# Designing a nanobody against a Succinivibrio DsrE family protein

Target, the DsrE family protein: MELLIIVKSSACNCVSHNTVKYIVQKAYEEKLNIKGIFFRYDATSITSVEMEKRSDLYGIQKTYTDLYEKYKIPMYVCGGDLQEKGISVESIEKSFTLSGNAELSMMISSCDKVLEL

Starting nanobody, numbered sequentially: QVQLVESGGGLVQPGGSLRLSCAASGFTFSRVPMGWFRQDPGKEREFVAALNNLGDNTAYADSVKGRFTISRDNAKNTLYLQMNNPKPEDTAVYYCARVVLLGDGEVLEPPGYWGQGTQVTVSS

A model of the two together, with the target as the first chain:
Amino acid sequence: MELLIIVKSSACNCVSHNTVKYIVQKAYEEKLNIKGIFFRYDATSITSVEMEKRSDLYGIQKTYTDLYEKYKIPMYVCGGDLQEKGISVESIEKSFTLSGNAELSMMISSCDKVLEL
Amino acid sequence: QVQLVESGGGLVQPGGSLRLSCAASGFTFSRVPMGWFRQDPGKEREFVAALNNLGDNTAYADSVKGRFTISRDNAKNTLYLQMNNPKPEDTAVYYCARVVLLGDGEVLEPPGYWGQGTQVTVSS
Repeated sequence: MELLIIVKSSACNCVSHNTVKYIVQKAYEEKLNIKGIFFRYDATSITSVEMEKRSDLYGIQKTYTDLYEKYKIPMYVCGGDLQEKGISVESIEKSFTLSGNAELSMMISSCDKVLEL
Repeated sequence: QVQLVESGGGLVQPGGSLRLSCAASGFTFSRVPMGWFRQDPGKEREFVAALNNLGDNTAYADSVKGRFTISRDNAKNTLYLQMNNPKPEDTAVYYCARVVLLGDGEVLEPPGYWGQGTQVTVSS
């Protein structure tokens, strides 16, 4: 089973991000393939080092960068959403990959299951 | 506007080596996974290698594993393909491109820009 995780929830929703962390950890233990984690809408702020400093939301960015360091799971952020929110691409933490809606559509088509949180 | 300029091609002997370069501009190179593709006339374009934006995750076609190495220099906005021990079947026009590199190593090729490519010819 090949899984894509789409994260839409803002950093304020600790339950959503803790749930993503748990899902990633369990998938790795069960040898389930995770295609990646895609950040869009309000969740895009999590990827910015400048927005992280302003929001101080319990280290949510660190939760994801720790997952990247441990599992090397690709983490994508929607460039269109960043632009709409006025978040500069230069502020994006280096573990996150700039991406977009066309790439997301291709990722969805390549996966067995998509989870949105 | 996106530009991808491949260079470094030429004639090489089997068992030799060659390094291809891809100069990128018009997008934030350091945030985008990149890959190499190749094409013979009259054939479909073939995946060769890819790596993520940091250079710490890679994927290779089975036909080039152990012989080719993909790398990048984000400070210079340049992608590289080191071709060691080339074979006549590696003869092709080589292209660089932006890619999607997934967690299981699958590489997706988004619709997009292709440069002129660089010809590699491995003598028989």

All structures and binding outcomes here are computed rather than measured.

## Trial 1: L101->I + G103->R

How does binding shift, if at all, with these CDR3 edits?

Result: Predicted binding shifts sharply downward. In the starting design, our reference, the backbones of L101 and G103 hydrogen-bond to target Y76 and K35, respectively. The variant cannot be placed reliably. Arginine may crowd the close backbone pairing, though either edit could be responsible.

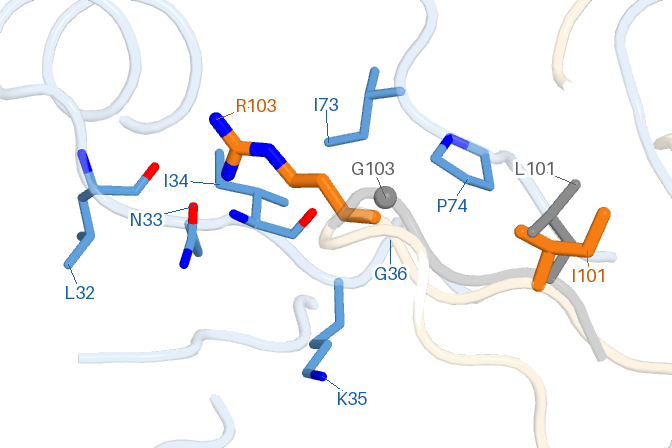
G103->R + L101->I overlaid on the reference pose near target K35 and P74, with old side chains gray, new ones orange and target residues blue. Dashes in these pictures mark polar contacts in a single prediction; the text counts only contacts that most of the models share.

## Trial 2: D104->S + L108->I

Does this pair strengthen the binder's hold?

Result: No, predicted binding gets far weaker. Serine gives up D104's salt bridge to target K35, while I108 still rests against target M106. The lost charge is a plausible cause, although binder N57 also loses its hydrogen bond to target K72.

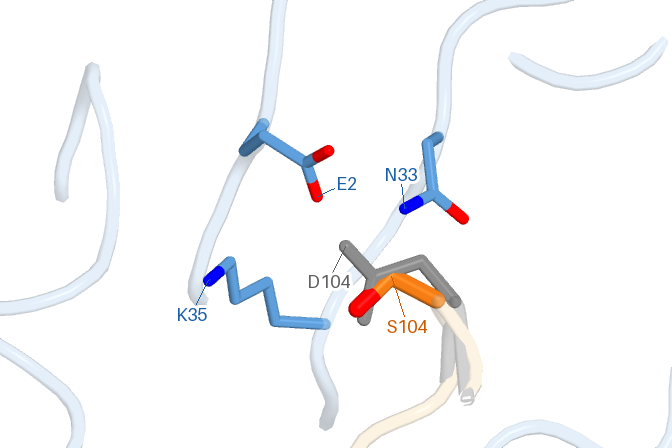
D104->S beside target E2, N33 and K35.

## Trial 3: V100->I + P110->V

Do these edits make the association less stable?

Result: No, the modelled association becomes more stable, and this variant becomes the reference. The longer I100 keeps valine's contacts with target Y76, E103 and M107 and also reaches M106, which V110 only grazes where proline packed. Binder R31 gains hydrogen bonds to the target backbone at V89 and E90, while binder T28 and N57 lose contacts. Fuller hydrophobic packing may explain the gain, but neither edit is tested alone.

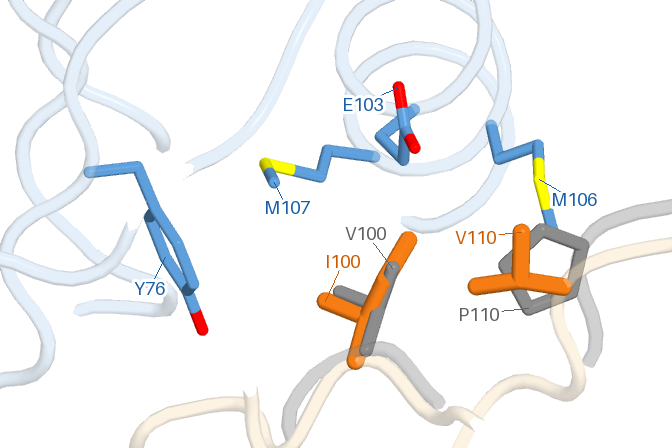
V100->I + P110->V beside target Y76, E103, M106 and M107.

## Trial 4: L101->M + E109->L

Would this pair make binding worse or better?

Result: Neither, by prediction, so the reference stays. M101 keeps the hydrogen bond to target Y76, which uses the binder's backbone. Position 109 only brushes target M106 before and after, so both side chains seem to have some freedom.

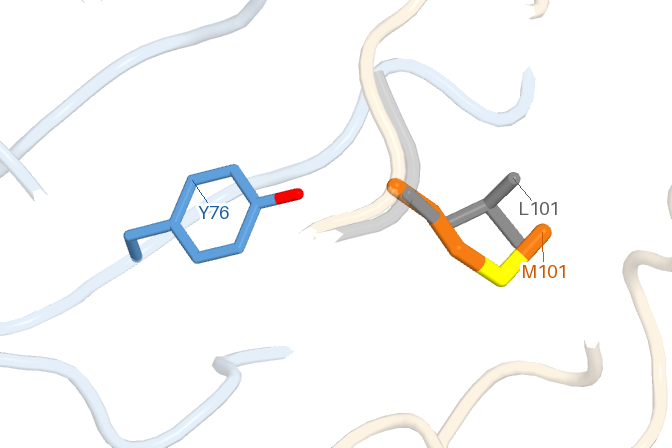
L101->M beside target Y76.

## Trial 5: T28->S + D104->E

Do these edits strengthen binding?

Result: No, predicted binding gets weaker. E104 keeps the negative charge and still touches target N33, but loses the salt bridge and packing with target K35. Binder position 28 remains peripheral, suggesting that aspartate's shorter reach matters.

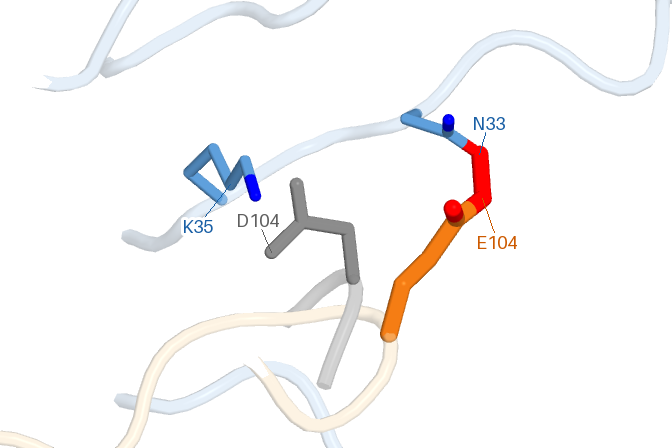
D104->E beside target N33 and K35.

## Trial 6: L101->M + L108->V

Would the nanobody bind better or worse after these edits?

Result: Worse, the prediction says. M101 retains the bond to target Y76, and V108 still touches target M106, so the contacts offer no clear explanation. Since M101 is tolerated in trial 4, suspicion falls on the shorter valine.

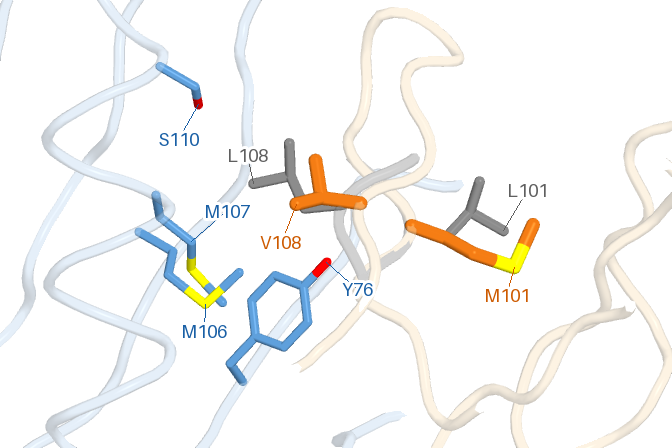
L101->M + L108->V beside target Y76, M106, M107 and S110.

## Trial 7: L54->D + I100->K

Which way, if any, does binding shift with this pair?

Result: Predicted binding shifts steeply downward, leaving no dependable pose. In the reference, L54 lies against target Y68 and K94, and I100 against a patch including target M106 and M107. Both edits put charge where a hydrophobic group packs, probably at a high cost in shed water.

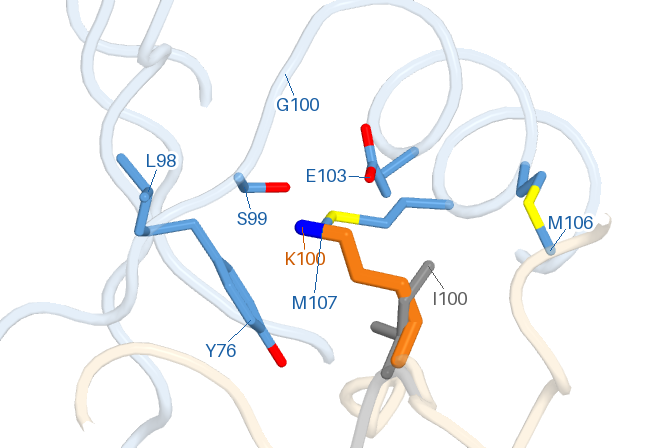
I100->K overlaid on the reference pose near target Y76, E103, M106 and M107.

## Trial 8: N53->E + E106->Q

Do these edits tighten the binder's grip?

Result: No, computed binding gets weaker. E53 keeps a hydrogen bond to target T97 but loses the one to the backbone of target K94. Q106 reduces a salt bridge with target K35 to a hydrogen bond. Either loss could matter, and binder R31 also changes backbone partners.

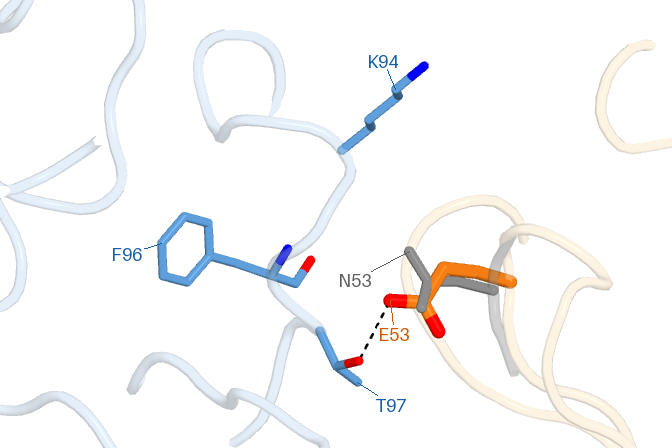
N53->E beside target K94, F96 and T97.

## Trial 9: T28->S + L101->P

Does this pair destabilize the association?

Result: Yes, the modelled association becomes far less stable. S28 stays marginal and P101 retains a backbone bond to target Y76, while binder D56 loses its bond to target Y68. These changes hardly explain so large a drop; proline may strain CDR3.

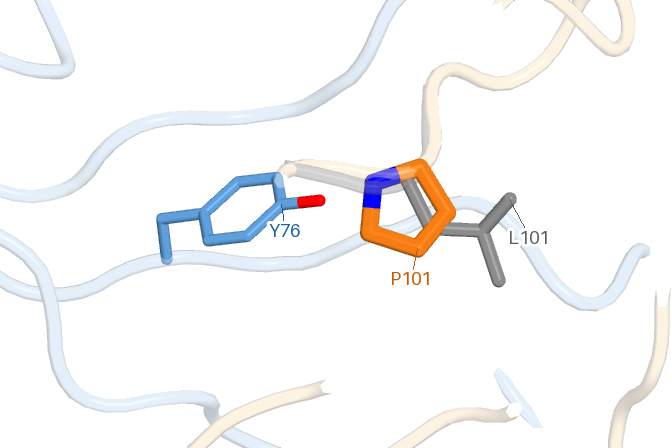
L101->P beside target Y76.

## Trial 10: V32->S + I100->Y

Would these edits make a worse binder or a better one?

Result: Much worse, by prediction, with no trustworthy pose. Serine removes the hydrophobic group that V32 sets against target L98, and tyrosine may be too bulky for I100's place beside target Y76 and M107. Their effects cannot be separated.

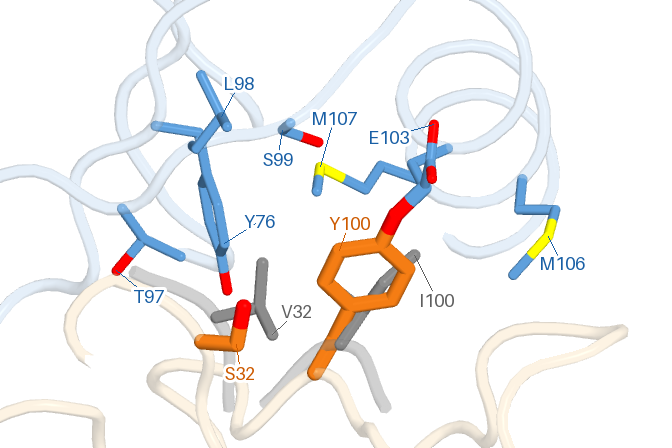
I100->Y + V32->S near target Y76, L98, M106 and M107.

## Trial 11: R98->T + E109->L

Does this pair strengthen binding to the target?

Result: No, predicted binding gets much weaker, and the pose becomes uncertain. Threonine cannot reproduce R98's salt bridge with target E103. Because L109 is tolerated in trial 4, losing arginine is the likelier cause.

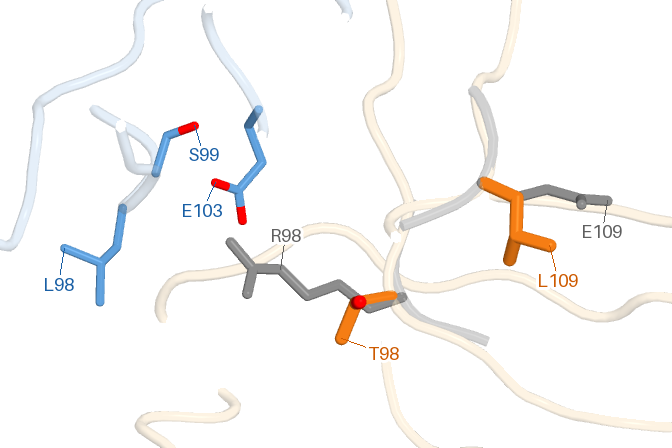
R98->T + E109->L near target L98, S99 and E103.

## Trial 12: N53->P + G103->A

Is binding better or worse after these edits?

Result: Worse, as modelled. P53 packs against target T97 but lacks asparagine's hydrogen bonds to it and to target K94. A103 keeps the backbone pairing with target K35 and adds packing there and on target P74. The lost bonds, including one from binder R31 to target V89, may outweigh that addition.

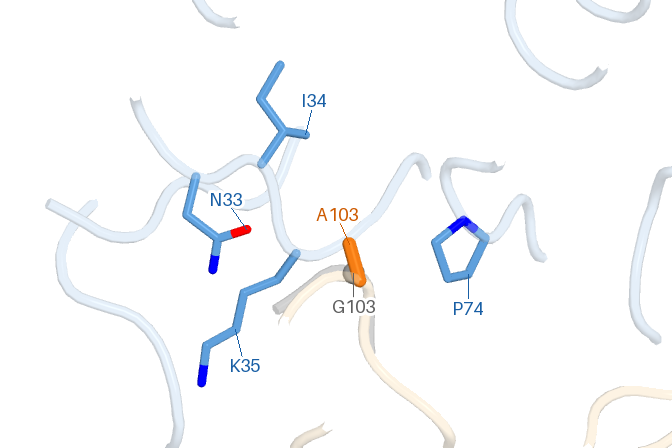
G103->A beside target N33, I34, K35 and P74.

## Trial 13: I100->V + E106->F

How, if at all, does this pair shift binding?

Result: Predicted binding shifts far downward, and no convincing pose emerges. Valine shortens the side chain facing target M106, and phenylalanine cannot replace E106's salt bridge with target K35. The starting design accommodates V100, which points tentatively to F106.

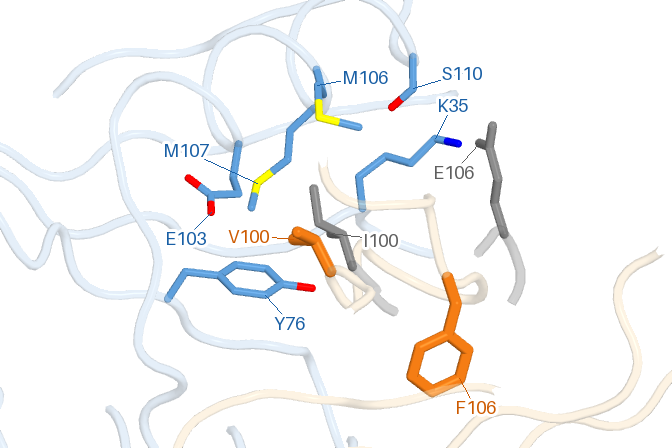
I100->V + E106->F overlaid on the reference pose near target K35, Y76 and M106.

## Trial 14: T28->V + I100->M

Do these edits strengthen the hold on the target?

Result: No, predicted binding stays roughly where it is, and the reference is kept. V28 now packs against target L98, while M100 loses target Y76 but retains E103, M106 and M107. A flexible hydrophobic chain seems acceptable here, though the edits could offset each other.

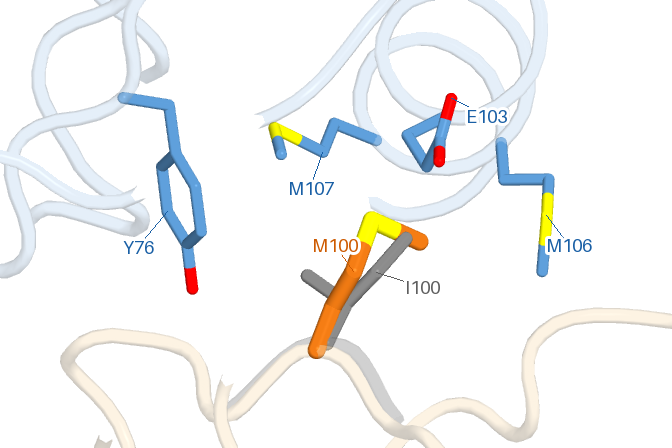
I100->M beside target Y76, E103, M106 and M107.

## Trial 15: N53->L + L102->F

Does this pair make the complex less stable?

Result: Yes, it is predicted to be far less stable, with no reliable placement. Leucine's side chain cannot make N53's hydrogen bonds to target K94 and T97. Phenylalanine adds bulk where L102 meets target K35. This trial alone cannot apportion the loss.

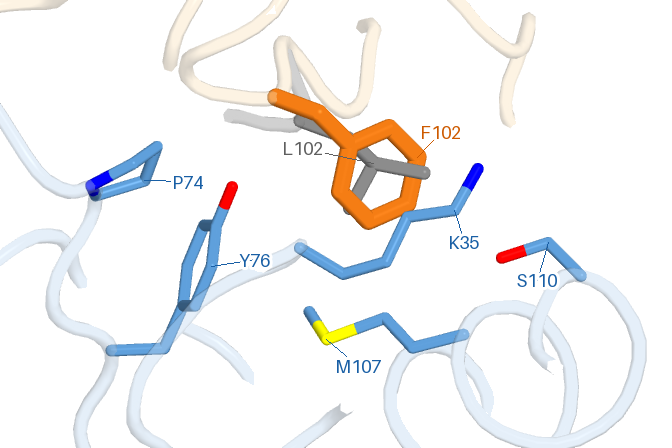
L102->F overlaid on the reference pose near target K35, M107 and S110.

## Trial 16: N52->Q + D104->N

Would these edits worsen binding or improve it?

Result: Predicted binding worsens. Q52 moves its hydrogen bond from target Y68 to T97, and binder L54 also loses Y68. N104 replaces a like-charge encounter with target E2 by a hydrogen bond, but sacrifices the salt bridge to target K35. Relieving repulsion apparently does not repay these losses.

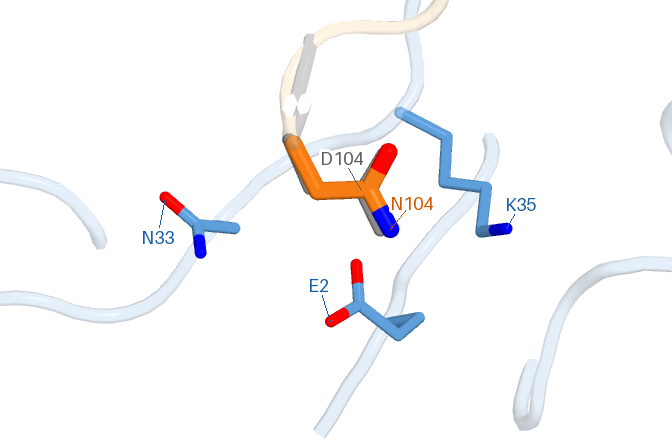
D104->N beside target E2, N33 and K35.

## Trial 17: N57->T + L102->F

Would the nanobody bind better or worse with this pair?

Result: Better, by prediction, and it becomes the reference. F102 keeps leucine's contact with target K35 and extends to M107 and S110, whereas T57 only skims target Y68 and K72. The ring's wider reach plausibly supplies the gain, though it is not isolated. This also implicates L53 in trial 15.

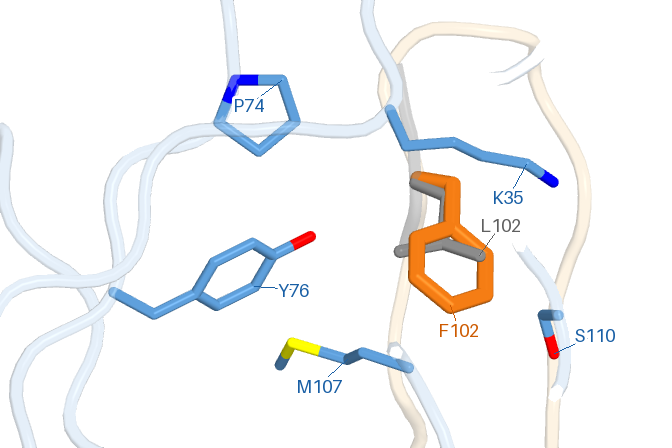
L102->F beside target K35, Y76, M107 and S110.

## What this target wants from a binder

The best design carries V100->I + P110->V + N57->T + L102->F and is predicted to bind far better than the start.

Final sequence: QVQLVESGGGLVQPGGSLRLSCAASGFTFSRVPMGWFRQDPGKEREFVAALNNLGDTTAYADSVKGRFTISRDNAKNTLYLQMNNPKPEDTAVYYCARVILFGDGEVLEVPGYWGQGTQVTVSS

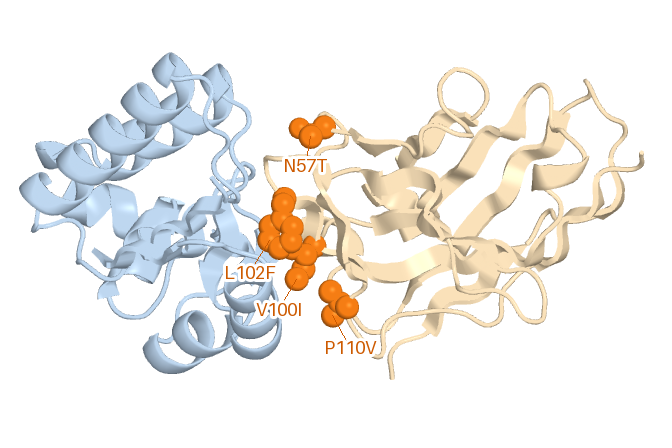
The final complex, with the target pale blue, the binder pale orange and side chains that differ from the start as orange spheres.

In CDR3, the predictions favor hydrophobic packing around target M106 and M107: isoleucine or perhaps methionine at binder position 100, phenylalanine at 102 and leucine at 108. They also favor matched charges, with binder D104 and E106 meeting target K35 and binder R98 meeting target E103. Binder L101 and G103 contribute backbone hydrogen bonds.

In CDR2, they favor keeping the hydrogen bonds of N52 and N53, hydrophobic L54 and acidic D56, which together engage target Y68, K72, K94 and T97. In CDR1, R31 bonds to the target backbone, while V32 and P33 cover target L98 and T97.

Although paired edits leave individual blame uncertain, the predictions argue against removing the binder's salt bridges, replacing N53, charging positions 54 or 100, or introducing tyrosine at 100, proline at 101 or arginine at 103.